# Editing an antibody against an XRE family helix-turn-helix regulator

The surface this antibody Fv covers is made of helix faces, rich in charged and polar side chains, and a short nonpolar loop. It belongs to a helix-turn-helix domain transcriptional regulator of the XRE family. All structures and binding effects here are computed, with outcomes judged from a model's assessment of the interface rather than measured.

Target sequence: MGMSLKVTCIDTITHNMKGGDKMHRIEMQQARKSLGKSQRVMSIELELSESYIRQIEYGVKEPGGKTMLKISKYLGVPAEILFKDLLS

Starting binder: VH: QVQLVQSGAEMKKPGSSVKVSCKASGGSFNRILIDWVRQAPGQGLEWMGGIDLNDGNTKYAEKFQGRLTITADRATNTAYMELSSLRFEDTAIYYCARTFPLGIGTYVIFYWGQGTLVTVSS VL: DIVMTQSPLSLPVTPGEPASISCRSNQSLLHSNGKNNLNWYLQRPGQSPQVLIYFASSRYPGVPDRFSGSGSGTDFTLKISRVEAEDVGVYYCMQSLEFPFTFGPGTKVDIK

In silico complex, binder last:
């Protein structure tokens, strides 16, 4: 049954990633890359978990207003650009 | 709300210099990038150069290198451009623009100042 | 320098009708991140330019969905599905792939 658990995890990840291209926050990803920051380094500097930063960037999580503003300040990009799917 | 407010119109003689300011306000951001773009009467837009307010790094279009100096005051979030050895052809509206890096080597202008008319005449 | 051209340079329109503006570059604007560094701006009479489209097809927040951008590489198009009186002005494409950043010559959109 270990193979079944791996398939289930893969299917969940694949399902989120297949939908994630439409929900993927490309502006957030690209702004982070322009600073030369990994998701890990960004998470440490913002005092948030790396998994949370990754899930936000992939469009899986919808951060609250305080977190959106922290990310906006950190990346130097307006929140309405980074979070177009939530703030437009 | 991000805003860019420029200094007022200037009347200059050929051979002189002009310094235009651009104050960025609104929002709290760790990085501010300002570009300068000009528009001669009845003409299109021409990128001149830009500055990162945080580290003072500048870029210049080759056409303006030697005559254009872009500086900044991070404490007041203000960029300056100074164009020297003015000619009649430098008569234009000078815009500052707030630029955002959205990828390595990828930039987008999202906000423009109101423009500053510089008139060069004898 | 990357040379940008636009066609047409003057575009008289009837309100309610579609409009289409072409922009071309002499080099590909496709960045290694998979995005085209091509932006569209509208300058209404007497006003500063304002952003409409970035990454060739991404609308800036608040820009009406009657504006759409398309294209890749060297050929790009801005479309207005139904022109309104407020859409009068000069439309500029701009490449921001490499310095110096360069603009197209502009397309003046006027009501017939």

Numbering runs sequentially along each chain, and binder residues are marked heavy or light. Each mutant is built from and compared with the reference, the best design so far.

## Heavy T99S and light P61I

Problem: Would you expect heavy T99S with light P61I to help the binder engage the target?

Solution: No, predicted engagement is about the same, so the reference stands. In CDR-L2, light P61 rests against target E80 and I81; isoleucine gives up I81 and reaches K84, L87 and S88. Heavy 99, in CDR-H3, makes no lasting contact either way. New hydrogen bonds form to target S34 and E80, but heavy N30 leaves target K73, perhaps offsetting them.

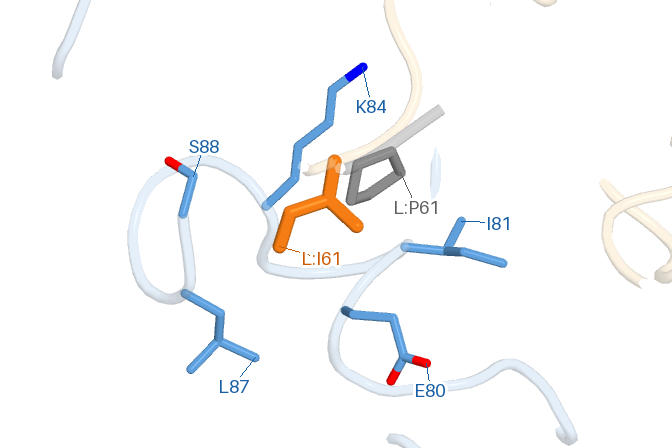
Light P61I near target E80, I81, K84, L87 and S88, with the old side chain gray, the new one orange and target residues blue. Throughout, dashed lines are the polar contacts of just the one model drawn; the description keeps to bonds found in a majority of the models.

## Heavy S28A and light S96N

Problem: Do heavy S28A and light S96N leave the target more firmly bound?

Solution: Yes, more firmly by prediction, and this mutant becomes the reference. Heavy 28, in CDR-H1, only grazes target K73 before and after, while light 96, in CDR-L3, has no stable contact. Elsewhere, a contact with target G76 and a hydrogen bond to S34 disappear. The contacts do not explain the gain, and neither edit can be credited alone.

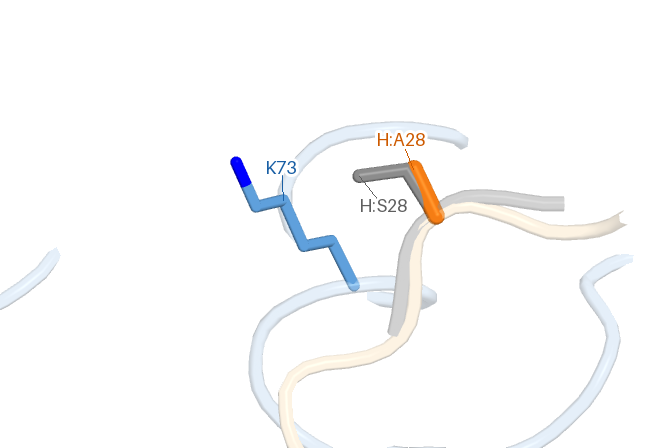
Heavy S28A beside target K73.

## Heavy F29Y

Problem: Would heavy F29Y strengthen the binder's grip?

Solution: No, predicted binding stays roughly where it is, and the reference is kept. In CDR-H1, phenylalanine lies against the target loop of G76, V77 and P78. Tyrosine, with its added hydroxyl, leaves that nonpolar patch and merely brushes target K73. The contacts do not show why this costs so little.

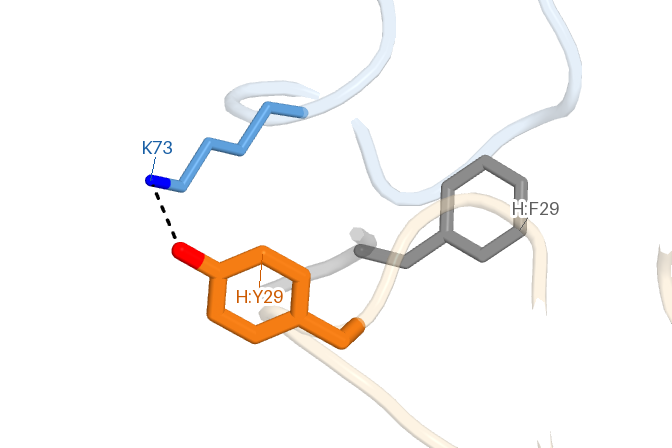
Heavy F29Y near target K73, with the old binder laid onto the new pose.

## Heavy F100V and P101W

Problem: Could heavy F100V with P101W weaken the interaction?

Solution: Yes, it is predicted to weaken it greatly. In the reference's CDR-H3, heavy F100 covers target V77 and P78, and heavy P101 skims A31, S34 and the nonpolar loop. The mutant cannot be placed reliably. Losing an aromatic ring or replacing a compact proline with tryptophan could each spoil the fit.

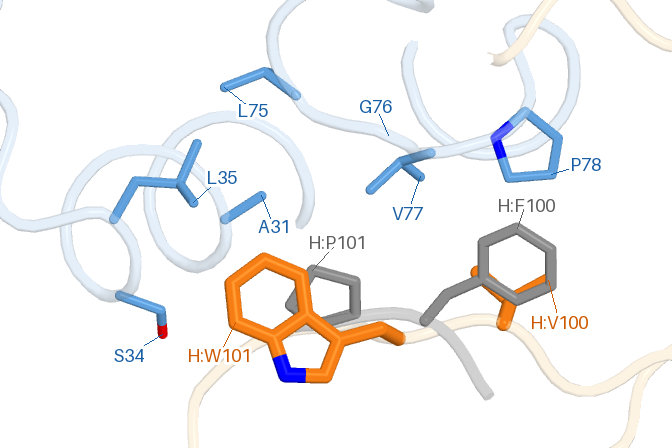
Heavy F100V and P101W near target A31, S34, G76, V77 and P78.

## Heavy F100W

Problem: Would you expect heavy F100W to help engagement?

Solution: No, it is expected to hinder engagement severely. The model finds no dependable arrangement for the complex. Tryptophan is still aromatic, so the site over target V77 and P78 probably needs phenylalanine's particular size and shape.

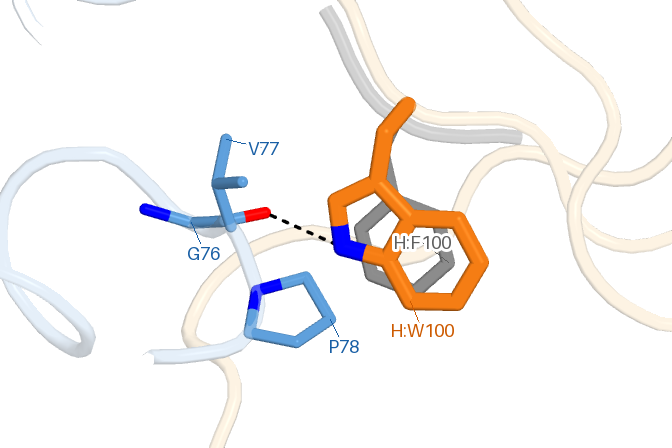
Heavy F100W beside target G76, V77 and P78.

## Heavy R31L and P101Q

Problem: Is the target held more firmly with heavy R31L and P101Q?

Solution: No, far less firmly in the prediction. Heavy R31, in CDR-H1, has only a glancing contact with target L35, and heavy P101 also touches the target lightly, yet the mutant's placement is uncertain. Proline may matter by shaping CDR-H3, although the loss of arginine could also contribute.

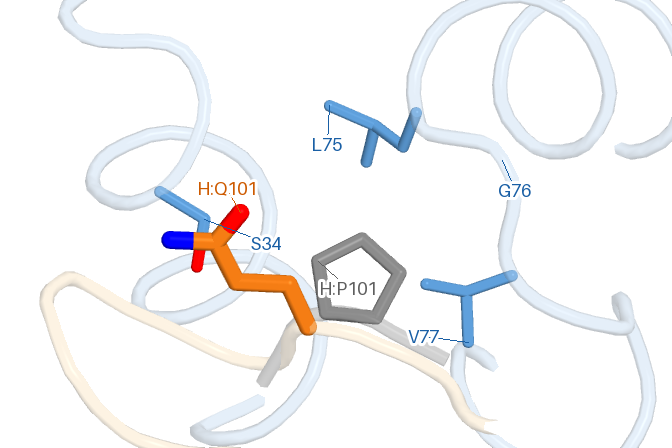
Heavy P101Q near target S34, L75, G76 and V77, with the mutant laid onto the earlier design's pose.

## Heavy A28D

Problem: Would heavy A28D strengthen the grip?

Solution: Yes, it strengthens predicted binding, and this mutant is the new reference. Where alanine hardly reaches target K73, aspartate sits against it and forms a salt bridge. Pairing opposite charges likely explains the gain, which comes despite heavy Y111 loosening from target P78.

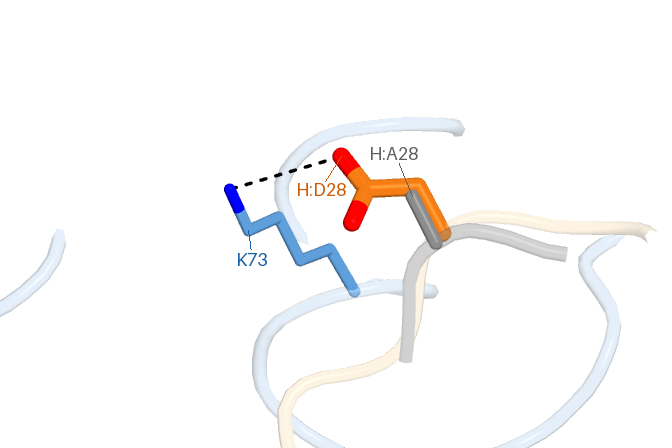
Heavy A28D beside target K73.

## Heavy L102F and G103D

Problem: Could heavy L102F with G103D weaken the interaction?

Solution: Yes, the model predicts a much weaker one. In CDR-H3, heavy L102 meets target E27 and V77, and phenylalanine adds Q30 and I81. Heavy 103 keeps its backbone hydrogen bond to target Q30, but light N33 loses its own bond to that residue, and heavy I104 leaves target K33. Added bulk or charge may displace these neighbors.

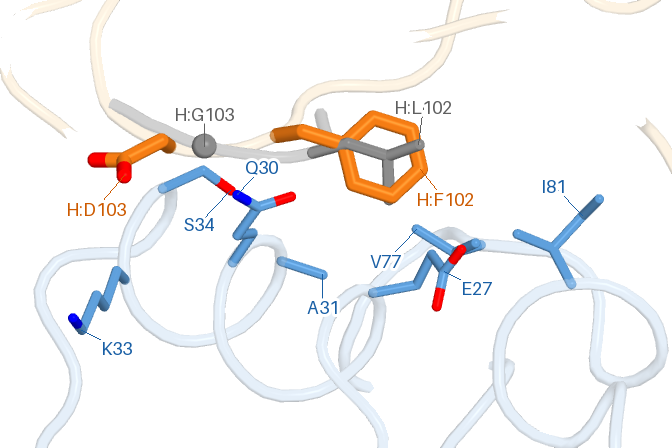
Heavy L102F and G103D among target E27, Q30, K33, V77 and I81.

## Heavy Y111S and light Y60I

Problem: Would you expect heavy Y111S with light Y60I to help engagement?

Solution: No, predicted engagement falls sharply. Light Y60, in CDR-L2, lies against target I81, which isoleucine scarcely reaches. In CDR-H3, serine loses heavy Y111's faint contact with target P78. The backbone hydrogen bond from light R59 to target K84 also goes. Removing two rings probably leaves this region poorly covered, though their shares are unknown.

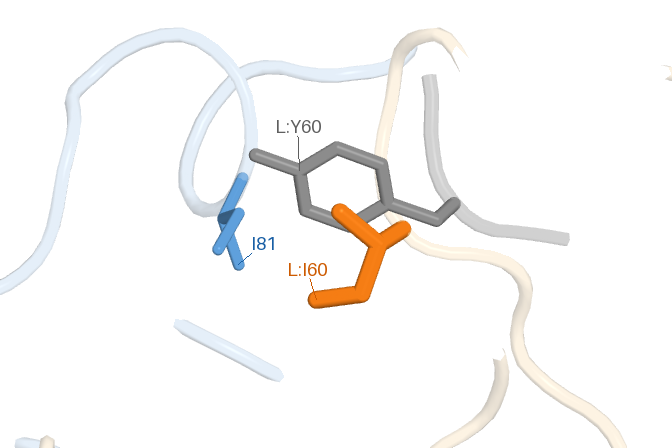
Light Y60I beside target I81.

## Heavy P101L

Problem: Does heavy P101L leave the target more firmly bound?

Solution: No, less firmly according to the model. Proline now lies against target V77, whereas leucine meets S34. Heavy L102, G103 and I104 lose their contacts with target E27, Q30 and K33, respectively. This suggests that proline's rigid ring holds CDR-H3 along the helix, consistent with both earlier mutants that replace it.

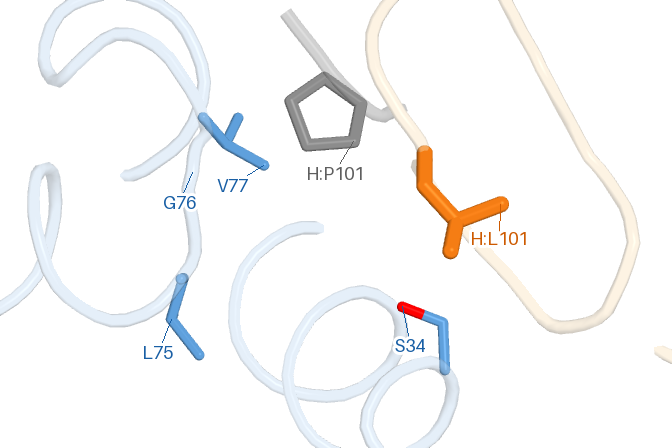
Heavy P101L near target S34, L75, G76 and V77.

## Heavy T99S and light P61I, revisited

Problem: Would heavy T99S with light P61I strengthen the grip of the present reference?

Solution: Yes, predicted binding strengthens, and the mutant becomes the reference. Light I61 again trades target I81 for K84, L87 and S88, while heavy S99 has no lasting contact. Heavy L102 gains target A31, heavy G103 hydrogen-bonds to target S34, and light F55 meets target I26. Heavy N30 again leaves target K73, but heavy D28 now pairs with that lysine, which may be why the same two edits fare differently.

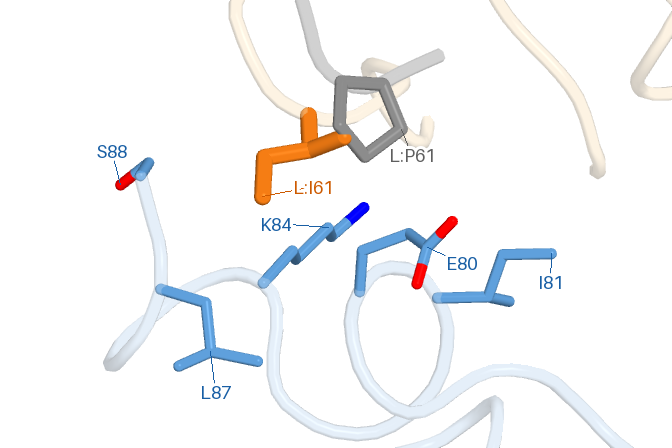
Light P61I near target E80, I81, K84, L87 and S88.

## Light Y54W

Problem: Could light Y54W weaken the interaction?

Solution: Yes, a large weakening is predicted. This framework tyrosine hydrogen-bonds to both target E27 and K84. Tryptophan touches both but bonds only to E27, and light R59 also loses its backbone bond to target K84. Tyrosine's hydroxyl can donate and accept hydrogen bonds, which probably suits it to bridging an acid and a base.

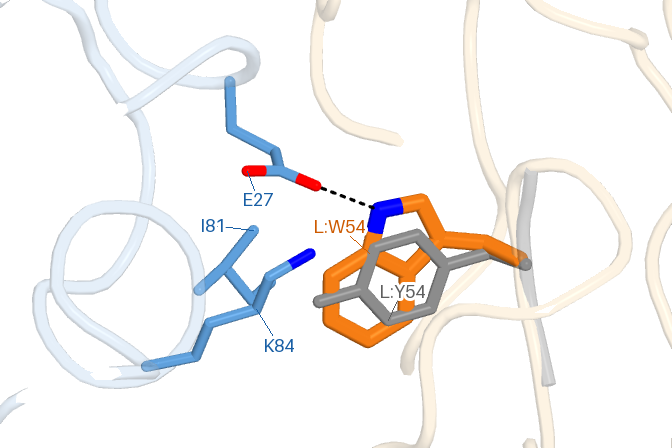
Light Y54W near target E27, I81 and K84, with the old binder laid onto the new pose.

## Heavy F29N and light Y54R

Problem: Would you expect heavy F29N with light Y54R to help engagement?

Solution: No, the prediction is far poorer engagement, with no trustworthy placement. Asparagine removes the ring covering target G76, V77 and P78. Arginine replaces the bridge between target E27 and K84 with a charge that could repel the lysine. Either edit might be responsible.

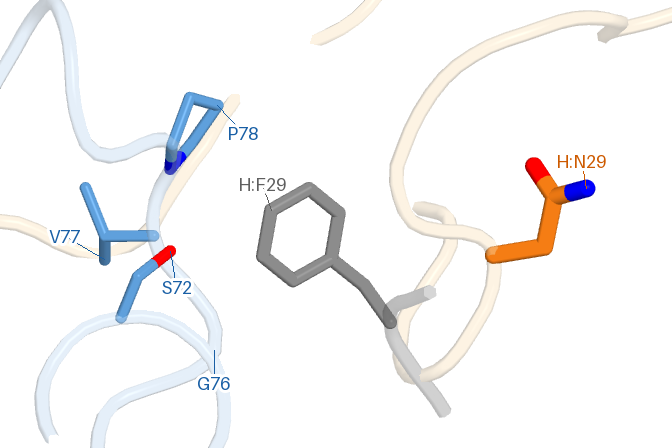
Heavy F29N near target S72, G76, V77 and P78, with the mutant laid onto the earlier design's pose.

## Heavy F100Y and L102V

Problem: Is the target bound more firmly with heavy F100Y and L102V?

Solution: No, modelled binding is much less firm. Tyrosine adds target G76 and I81 to phenylalanine's contacts, and valine trades target A31 for I81. Meanwhile, heavy D28 loses its salt bridge to target K73, and heavy F29 slips off target G76 and V77. The changes in CDR-H3 seem to shift CDR-H1, and heavy R31's new contacts do not compensate.

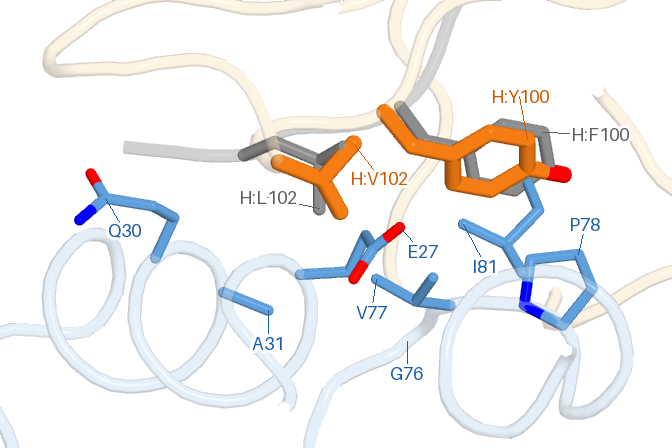
Heavy F100Y and L102V among target E27, A31, G76, V77, P78 and I81.

## Heavy L102Y and light Y54I

Problem: Would heavy L102Y with light Y54I strengthen the grip?

Solution: No, the predicted grip is far weaker, and the complex cannot be modelled with confidence. Tyrosine may fit poorly in leucine's place among target E27, A31 and V77. The isoleucine side chain cannot hydrogen-bond to target E27 or K84. The two effects cannot be separated.

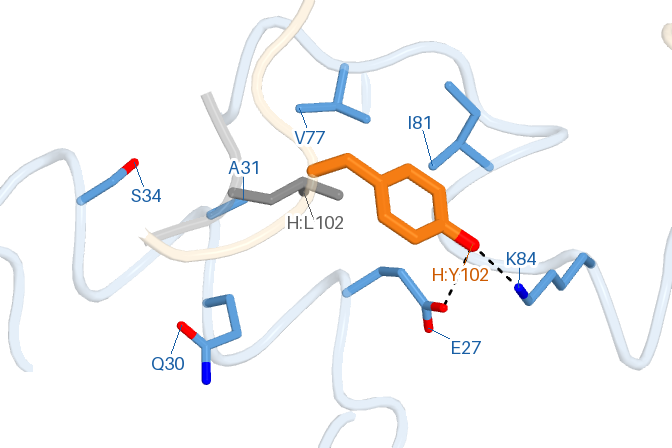
Heavy L102Y near target E27, Q30, A31, V77 and I81.

## Light N33A

Problem: Could light N33A weaken the interaction?

Solution: Yes, it is predicted to weaken it considerably. In CDR-L1, asparagine lies against target Q30 and hydrogen-bonds to it, while alanine makes only a faint contact. Farther away, heavy Y111 loses its bond to target E80, and light I61 leaves target K84 and L87. The amide pairing may help position the whole binder.

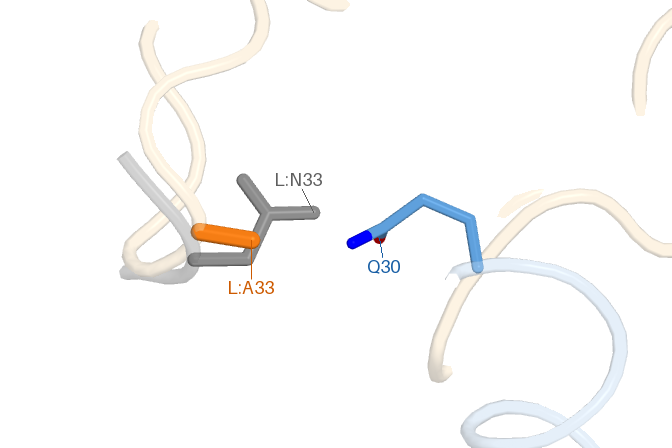
Light N33A beside target Q30.

## Light S58W

Problem: Would you expect light S58W to help engagement?

Solution: No, it is expected to hinder engagement greatly. In CDR-L2, serine just brushes target I26, E27 and K84, and tryptophan presses against all three. However, heavy L102 leaves target A31, and hydrogen bonds to target S34 and E80 vanish. The large ring probably wedges the binder out of position.

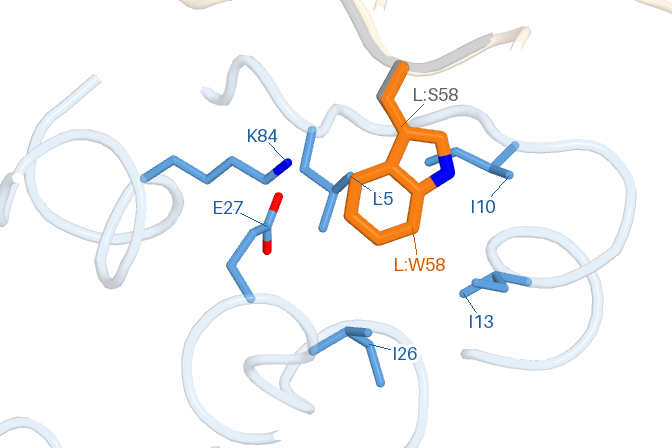
Light S58W near target I26, E27 and K84, with the old binder laid onto the new pose.

## What this target wants from a binder

The best design carries heavy S28D (by way of alanine), heavy T99S, light P61I and light S96N. It is predicted to bind far better than the start, with a confidently modelled interface.

Final binder: VH: QVQLVQSGAEMKKPGSSVKVSCKASGGDFNRILIDWVRQAPGQGLEWMGGIDLNDGNTKYAEKFQGRLTITADRATNTAYMELSSLRFEDTAIYYCARSFPLGIGTYVIFYWGQGTLVTVSS VL: DIVMTQSPLSLPVTPGEPASISCRSNQSLLHSNGKNNLNWYLQRPGQSPQVLIYFASSRYIGVPDRFSGSGSGTDFTLKISRVEAEDVGVYYCMQNLEFPFTFGPGTKVDIK

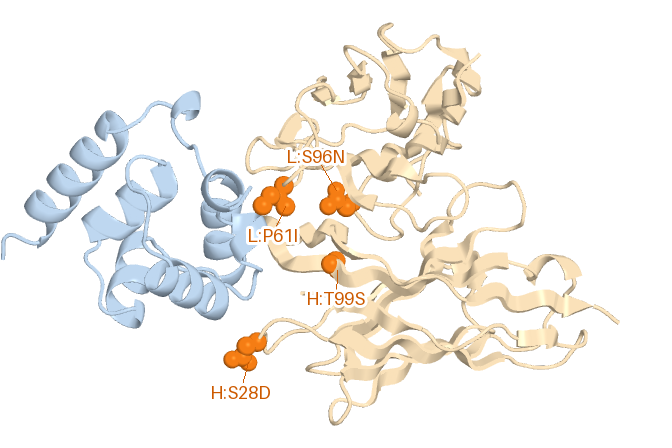
The final complex, with the target pale blue, the binder pale orange and side chains that differ from the start as orange spheres.

The predictions favor an acid at heavy 28 facing target K73, the only gain traced to a single edit. They also favor light Y54 bridging target E27 and K84, and light N33 bonding to target Q30. Light I61 extends coverage to target L87 and S88, though it is only tested with heavy S99 and helps only in the later background.

Over target V77, P78 and the neighboring helix, the predictions favor phenylalanine at heavy 100 and proline at heavy 101. Heavy L102, G103 and Y111 and light Y60 also appear worth keeping, on evidence from paired edits alone. Heavy 29 tolerates phenylalanine or tyrosine.

The predictions disfavor tryptophan at heavy 100, light 54 and light 58. Avoid adding bulk simply to touch more of the target, since here it often comes at the cost of hydrogen bonds or the salt bridge.